# An antibody Fv against a Bacillota helix-turn-helix regulator

The starting design is an antibody Fv modelled against a helix-turn-helix transcriptional regulator from Bacillota. All structures and outcomes here reflect how a prediction model sees the interface, and none is a laboratory measurement.

Target sequence: MENRIKNLRKPFGLSQHRLGKRSGVTRKTINRIETENTVPTLNVTNDIANALGVCICQVFDLDGTGHYKCLNCNCGNN

Starting Fv: VH: EVQLQQSGPELVKPGASVKISCKASGYTMKFSLFNWMKQSPEKSLEWIGEINQKYGETTDNQKFKAKATLTVDKSSSTAYMQLKSLTSEDSAVYYCARGHLHYWGQGTSVTVSS VL: DIVLTQSPASLAVSLGQRATISCRASESLEFEGHDVLQWYQQKPGQPPKVLIYAASKLQSGVPARFSGSGSGTDFSLNIHPVEEDDIAMYFCQQFSDYSYTFGGGTKLEIK

Structure prediction before any mutation:
Amino acid sequence: MENRIKNLRKPFGLSQHRLGKRSGVTRKTINRIETENTVPTLNVTNDIANALGVCICQVFDLDGTGHYKCLNCNCGNN
Amino acid sequence: EVQLQQSGPELVKPGASVKISCKASGYTMKFSLFNWMKQSPEKSLEWIGEINQKYGETTDNQKFKAKATLTVDKSSSTAYMQLKSLTSEDSAVYYCARGHLHYWGQGTSVTVSS
Amino acid sequence: DIVLTQSPASLAVSLGQRATISCRASESLEFEGHDVLQWYQQKPGQPPKVLIYAASKLQSGVPARFSGSGSGTDFSLNIHPVEEDDIAMYFCQQFSDYSYTFGGGTKLEIK
């Protein structure tokens, strides 16, 4: 599953290790999700989005369009 | 827009303890961490530490490790900081923040007087 | 810890002119192709407000007359044109080695 984890974490100085600590997963898990086409569980996906401070749709290409938009989501992001 | 609501001002005597709260609401509820800062008169901001809301893990500035204890109530999205053994040097405004320090509470003034 | 040194400590600028505030880091703030430095504005009795993140990226809702530049160890905040509403303290801030540190602040006044 395509994602923007790298693009969202780097401007704030978040290593894979630090993001993992903030998400409750290992650095290895972050690396596999970020760089490999591994599909995380819903809980892990939500934890990563919360650690990055954005909606899940902004992190993962859930609709396959590559737009990363929350068009149908009312996550306080209007 | 983004709301972090801190508890009110504290006037306390030396040697006492205080517990400051910070309640997240609205957009700030999606973040996983609370951060705490101290701003004393005529000094710059100092980072005290951070706590993960879901897991309760902390990362502390070593300077404040003996002074401050960070806790969180994940069901209410509320973080707490307890300051102990207060002295006049602890008189400051204390802030909570979320979102890579983009969203700040209004601050809590702590005044330690004899 | 990385020490951030701001200059000047205070600055008086005429309305409509340019204000430039400097922040120098004791070590490089570069992380994976980004300079991890933020700029804040703090008005009396208020919490800090983020203006610039990643050294040069303008925070949403911040007027374009604010800009950040620099890299590595040397950074600047520019305000042009300066307006009455810009009277405040300004701080730089970095995140590295799992800690945050702040510059000492610069007071901006209108002369």

Residues are numbered sequentially along each chain, not by an antibody scheme. VL covers the target's Pro11 to Ser15 loop, and VL Glu32 pairs with Arg9 and Lys10 of the preceding helix. VH Glu50 forms salt bridges with target Arg18 and Arg22, VH Lys54 pairs with target Asp47, and CDR-H1 lies along target Asn50 and Gly53. Each design is compared with the best one so far, called the parent sequence.

## CDR-L1 over the target loop

Changing VL Phe31 to Leu greatly reduces predicted binding. The phenylalanine rests against target Lys10, Gly13, Leu14 and Ser15, whereas the leucine design cannot be placed reliably on the target. A flat ring may cover the backbone around the glycine better than a branched side chain can.

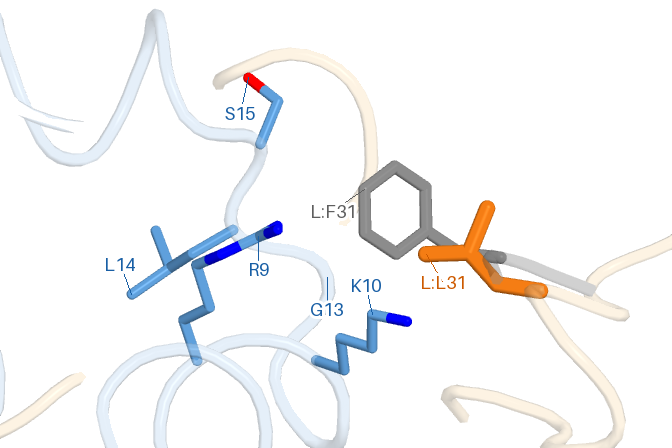
VL Phe31 to Leu, overlaid on the parent's pose, with the old side chain gray, the new one orange, and target Arg9, Lys10 and Gly13 to Ser15 blue. Throughout, dashed lines are the polar contacts of just the one model drawn; some don't hold up in repeat predictions, and the text doesn't count them.

VL Phe31 to Val also ranks far lower. Again no dependable binding mode emerges, and the shorter valine is presumably unable to span the surface that the ring covers. Phe31 stays.

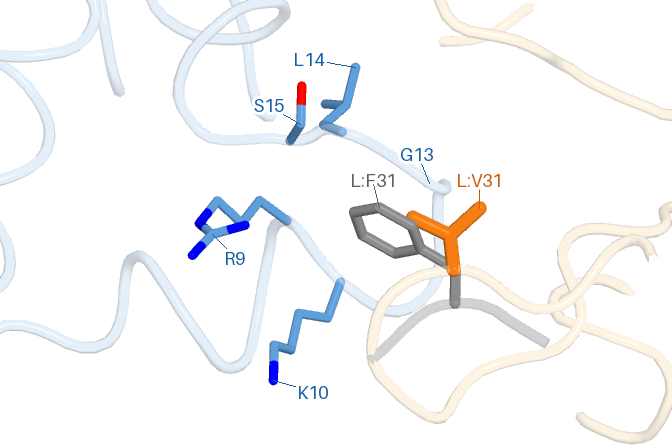
VL Phe31 to Val, with target Arg9, Lys10 and Gly13 to Ser15.

## CDR-H1 beside target Asn50

With VH Ser32 changed to Asn, predicted binding is essentially unchanged. A hydrogen bond between the serine's backbone and that of target Asn50 gives way to packing against the same residue. The exchange appears even, and serine is retained.

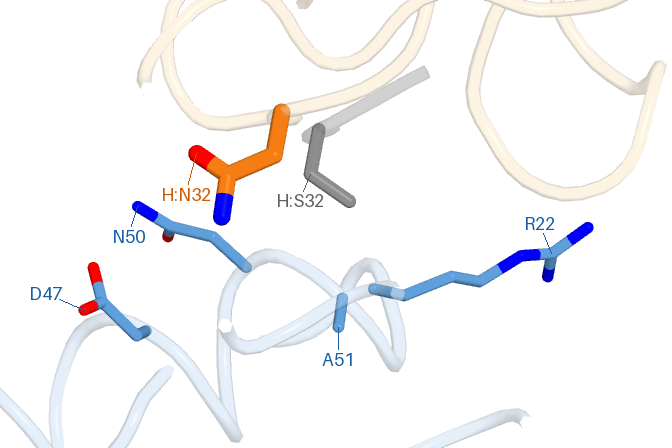
VH Ser32 to Asn, with target Arg22, Asp47, Asn50 and Ala51.

The neighbouring change, VH Phe31 to Ala, ranks about level with the parent sequence and is not adopted. The ring lies against target Gly53, while alanine only grazes Asp47 and Asn50. Unlike its VL namesake, this phenylalanine seems to contribute little.

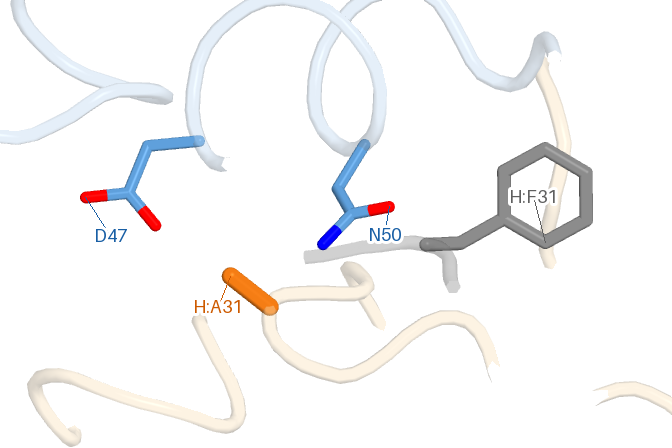
VH Phe31 to Ala, with the old binder overlaid on the new pose beside target Asp47 and Asn50.

## Side chains of CDR-L1, CDR-H2 and CDR-L3

When VL His34 is changed to Tyr, the modelled interaction gets stronger. Both CDR-L1 residues contact target Lys10 and Pro11, but the larger tyrosine plausibly offers more surface to the proline ring and the lysine's hydrocarbon stem. Although VH Lys54 loses its packing against target Asp47, this design becomes the parent sequence.

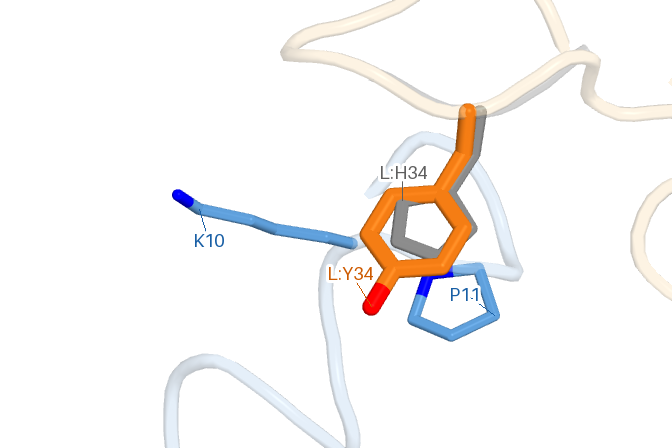
VL His34 to Tyr, with target Lys10 and Pro11.

VH Tyr55 to Phe, in CDR-H2, outperforms that new parent in silico. The tyrosine hydrogen-bonds to target Asp47 in the starting model, but in the parent it only contacts Gly24. Phenylalanine lies against Arg22, Ser23 and Gly24, suggesting that without the hydroxyl the ring settles more closely onto the end of this helix. The change is carried forward.

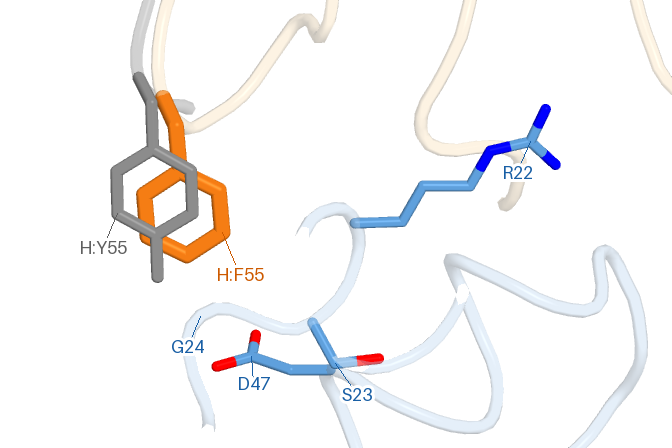
VH Tyr55 to Phe, with target Arg22, Ser23, Gly24 and Asp47.

In CDR-L3, changing VL Tyr98 to Glu leaves computed binding about the same. Either residue makes only glancing contact with target Arg18. A glutamate could in principle pair with that arginine, but no salt bridge appears, and tyrosine remains.

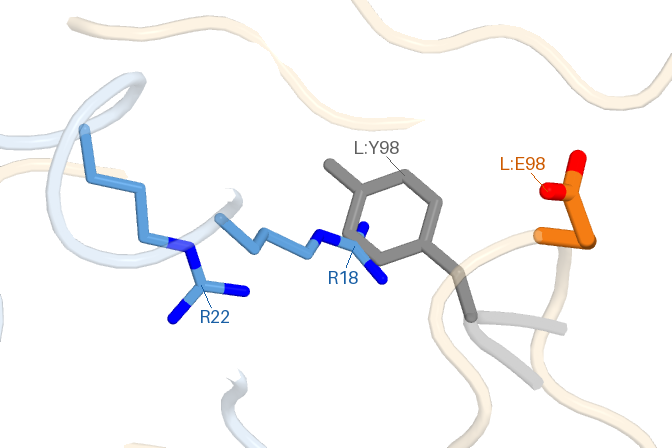
VL Tyr98 to Glu, with target Arg18 and Arg22.

VL Tyr34 to Trp ranks alongside the parent sequence. The indole meets the same target residues, Lys10 and Pro11, and elsewhere VH Tyr27 gains a hydrogen bond to the backbone of target Gly53. Tyrosine apparently covers the useful surface already, and it is kept.

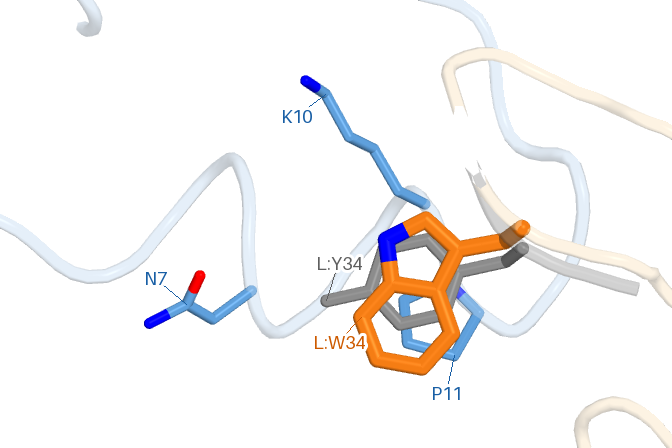
VL Tyr34 to Trp, with target Asn7, Lys10 and Pro11.

On changing VL Glu32 to Ser, computed binding goes down. Serine still touches target Lys10, but the salt bridges to Arg9 and Lys10 disappear. It is probably too short to reach their charged ends, and the parent keeps glutamate.

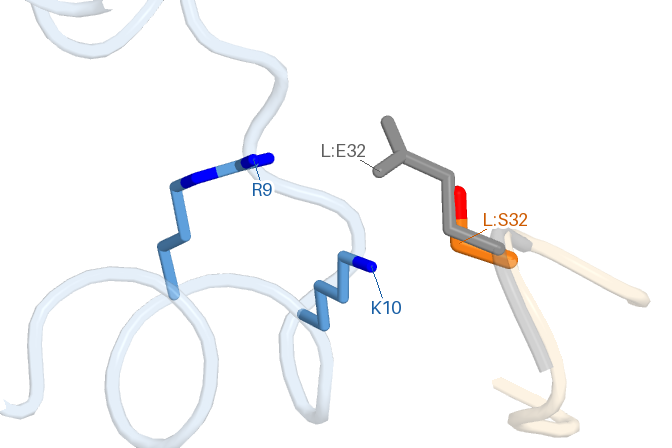
VL Glu32 to Ser, with target Arg9 and Lys10.

## Within the CDR-H1 loop

VH Met29 to Tyr improves predicted binding. Neither residue makes a consistent contact with the target, so direct contacts do not explain the gain. Nearby, however, VH Tyr27 acquires a hydrogen bond to target Gln58, and the backbone of VH Lys30 acquires one to target Asn50. The new tyrosine may act by repositioning the loop, and it joins the parent sequence.

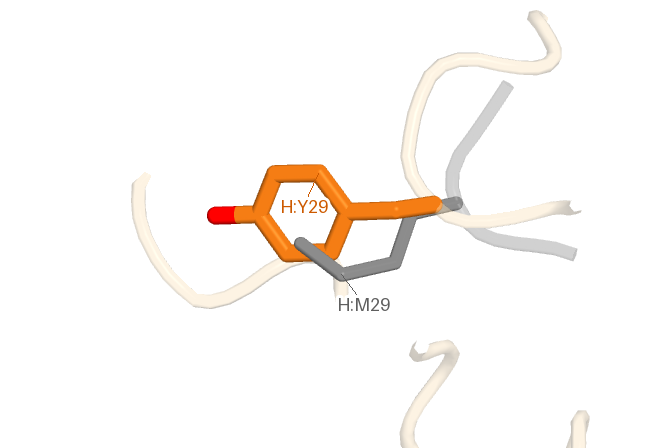
VH Met29 to Tyr, with no target residue near enough to be drawn.

## The VL surface from target Arg9 to Arg18

With VL Gln38 changed to Tyr, at the end of CDR-L1, the modelled interaction gets much weaker. Glutamine scarcely reaches target Phe12, whereas tyrosine presses against it. VH His100 also gains contact with target Leu14, and VL Phe95 with Gly13 and Leu14. Against this, VL Tyr53 loses target Phe12, and VH Ser32 loses hydrogen bonds to the backbone of target Asn50 and Ala51. The added bulk may shift the target across both chains, at a cost that the new packing does not repay. Gln38 is retained.

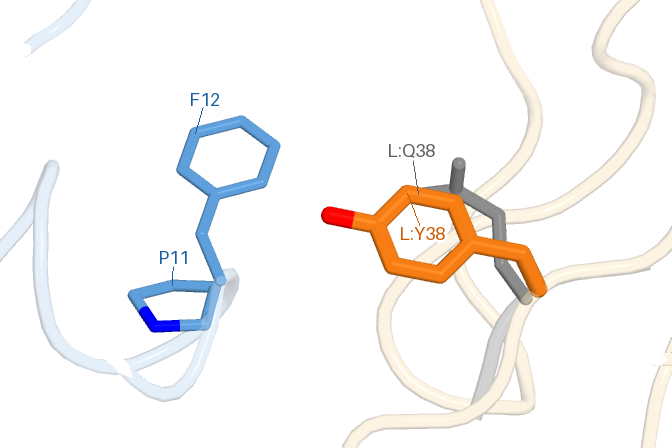
VL Gln38 to Tyr, with target Pro11 and Phe12.

VL Tyr98 to Glu, now made in the parent carrying VH Tyr29, again leaves predicted binding unchanged. Tyrosine only brushes target His17 and Arg18, and glutamate finds no lasting partner. The position appears peripheral, and the change is not kept.

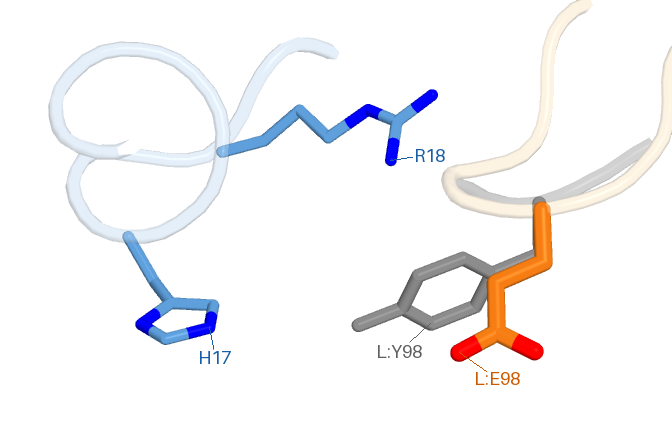
VL Tyr98 to Glu, with target His17 and Arg18.

Changing VL Glu32 to Gln holds computed binding about steady. Both salt bridges go, but glutamine hydrogen-bonds to target Arg9 and still lies against Lys10. Taken with the serine design, this suggests that reach and a polar tip matter more here than formal charge. Glutamate stays in place.

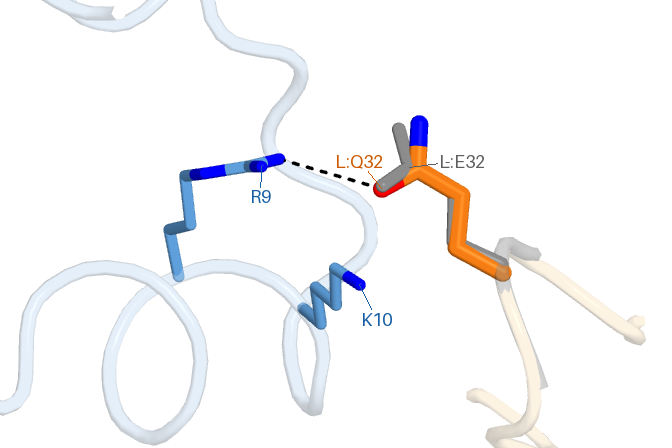
VL Glu32 to Gln, with target Arg9 and Lys10.

VL Phe31 to Leu, repeated in the current parent sequence, underperforms by a wide margin in silico. This time the contacts can be read: of target Lys10, Gly13, Leu14 and Ser15, leucine retains only Gly13, and VL Val36 also loses target Pro11. This supports the view that the breadth of the ring matters, and Phe31 is kept.

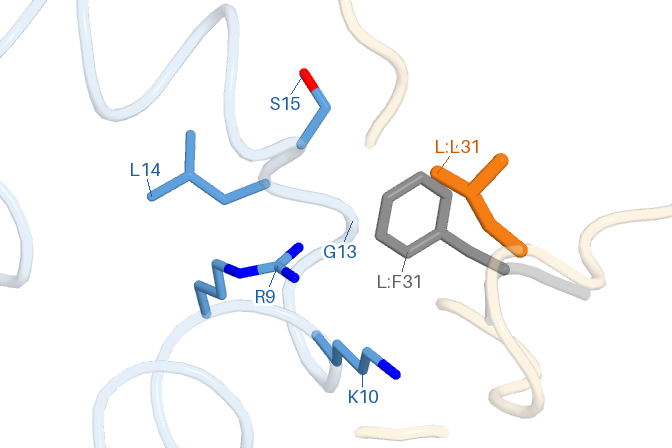
VL Phe31 to Leu, with target Arg9, Lys10 and Gly13 to Ser15.

## CDR-L2 against target Pro11

The change of VL Ala54 to Val ranks lower and is dropped. Both residues contact target Pro11, but the hydrogen bonds from VH Tyr27 to target Gln58 and from VH Lys30 to target Asn50 are lost, as is the contact of VH His102 with target Phe12. VH Ser32 gains packing against target Asn50. The branched side chain probably nudges the target out of its former position.

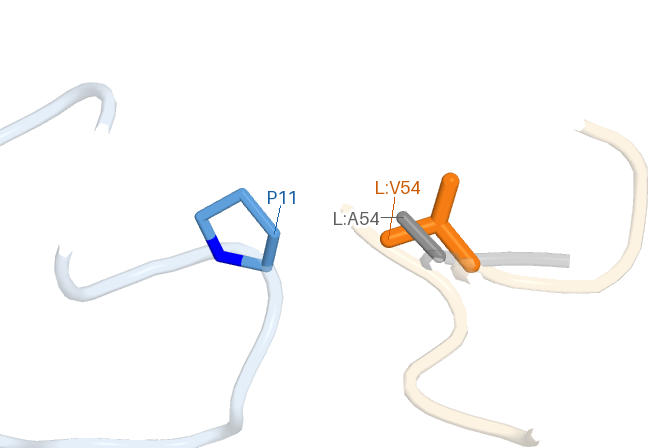
VL Ala54 to Val, with target Pro11.

VL Ala54 to Tyr reduces predicted binding sharply. Alanine fits against target Pro11, whereas the tyrosine design yields no trustworthy arrangement of the complex. Together with the valine result, this points to a tight space in which the penalty grows with size. Alanine remains.

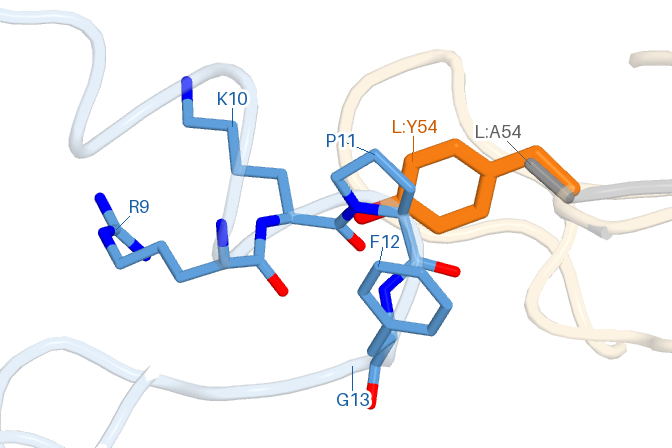
VL Ala54 to Tyr, overlaid on the parent's pose, with target Arg9 to Gly13.

## The interface as a whole

The best design combines VL His34 to Tyr, VH Tyr55 to Phe and VH Met29 to Tyr. It ranks far higher than the starting Fv, although its interface is predicted with only moderate confidence.

Final Fv: VH: EVQLQQSGPELVKPGASVKISCKASGYTYKFSLFNWMKQSPEKSLEWIGEINQKFGETTDNQKFKAKATLTVDKSSSTAYMQLKSLTSEDSAVYYCARGHLHYWGQGTSVTVSS VL: DIVLTQSPASLAVSLGQRATISCRASESLEFEGYDVLQWYQQKPGQPPKVLIYAASKLQSGVPARFSGSGSGTDFSLNIHPVEEDDIAMYFCQQFSDYSYTFGGGTKLEIK

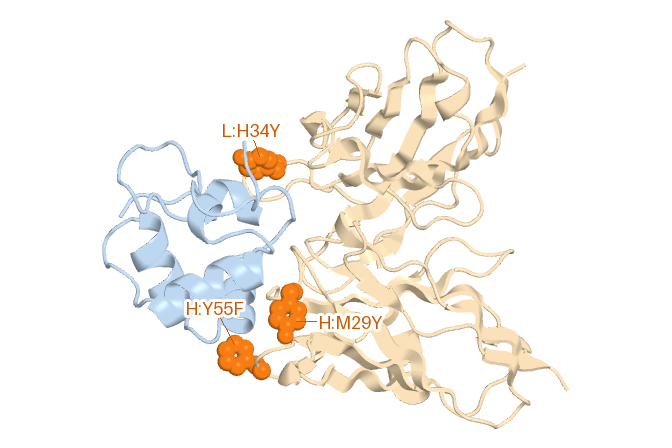
The whole final complex, with the target pale blue, the binder pale orange and the side chains that differ from the start shown as orange spheres.

The predictions favor a binder that covers the target's Lys10 to Ser15 stretch with aromatic rings: phenylalanine at VL 31, and tyrosine or tryptophan at VL 34. Target Arg9 and Lys10 are best met by a long polar side chain, glutamate or glutamine, at VL 32. In VH, the models prefer phenylalanine at 55, beside target Ser23 and Gly24, and tyrosine at 29, whose benefit seems indirect. The salt bridges from VH Glu50 to target Arg18 and Arg22, and from VH Lys54 to target Asp47, appear in both the starting and final models, although no design tests them.

The changes tried at VH 31, VH 32 and VL 98 make little difference. The predictions argue against smaller aliphatic residues at VL 31, a short side chain at VL 32, and added bulk at VL 38 or VL 54, where glutamine and alanine appear to leave room for target Phe12 and Pro11.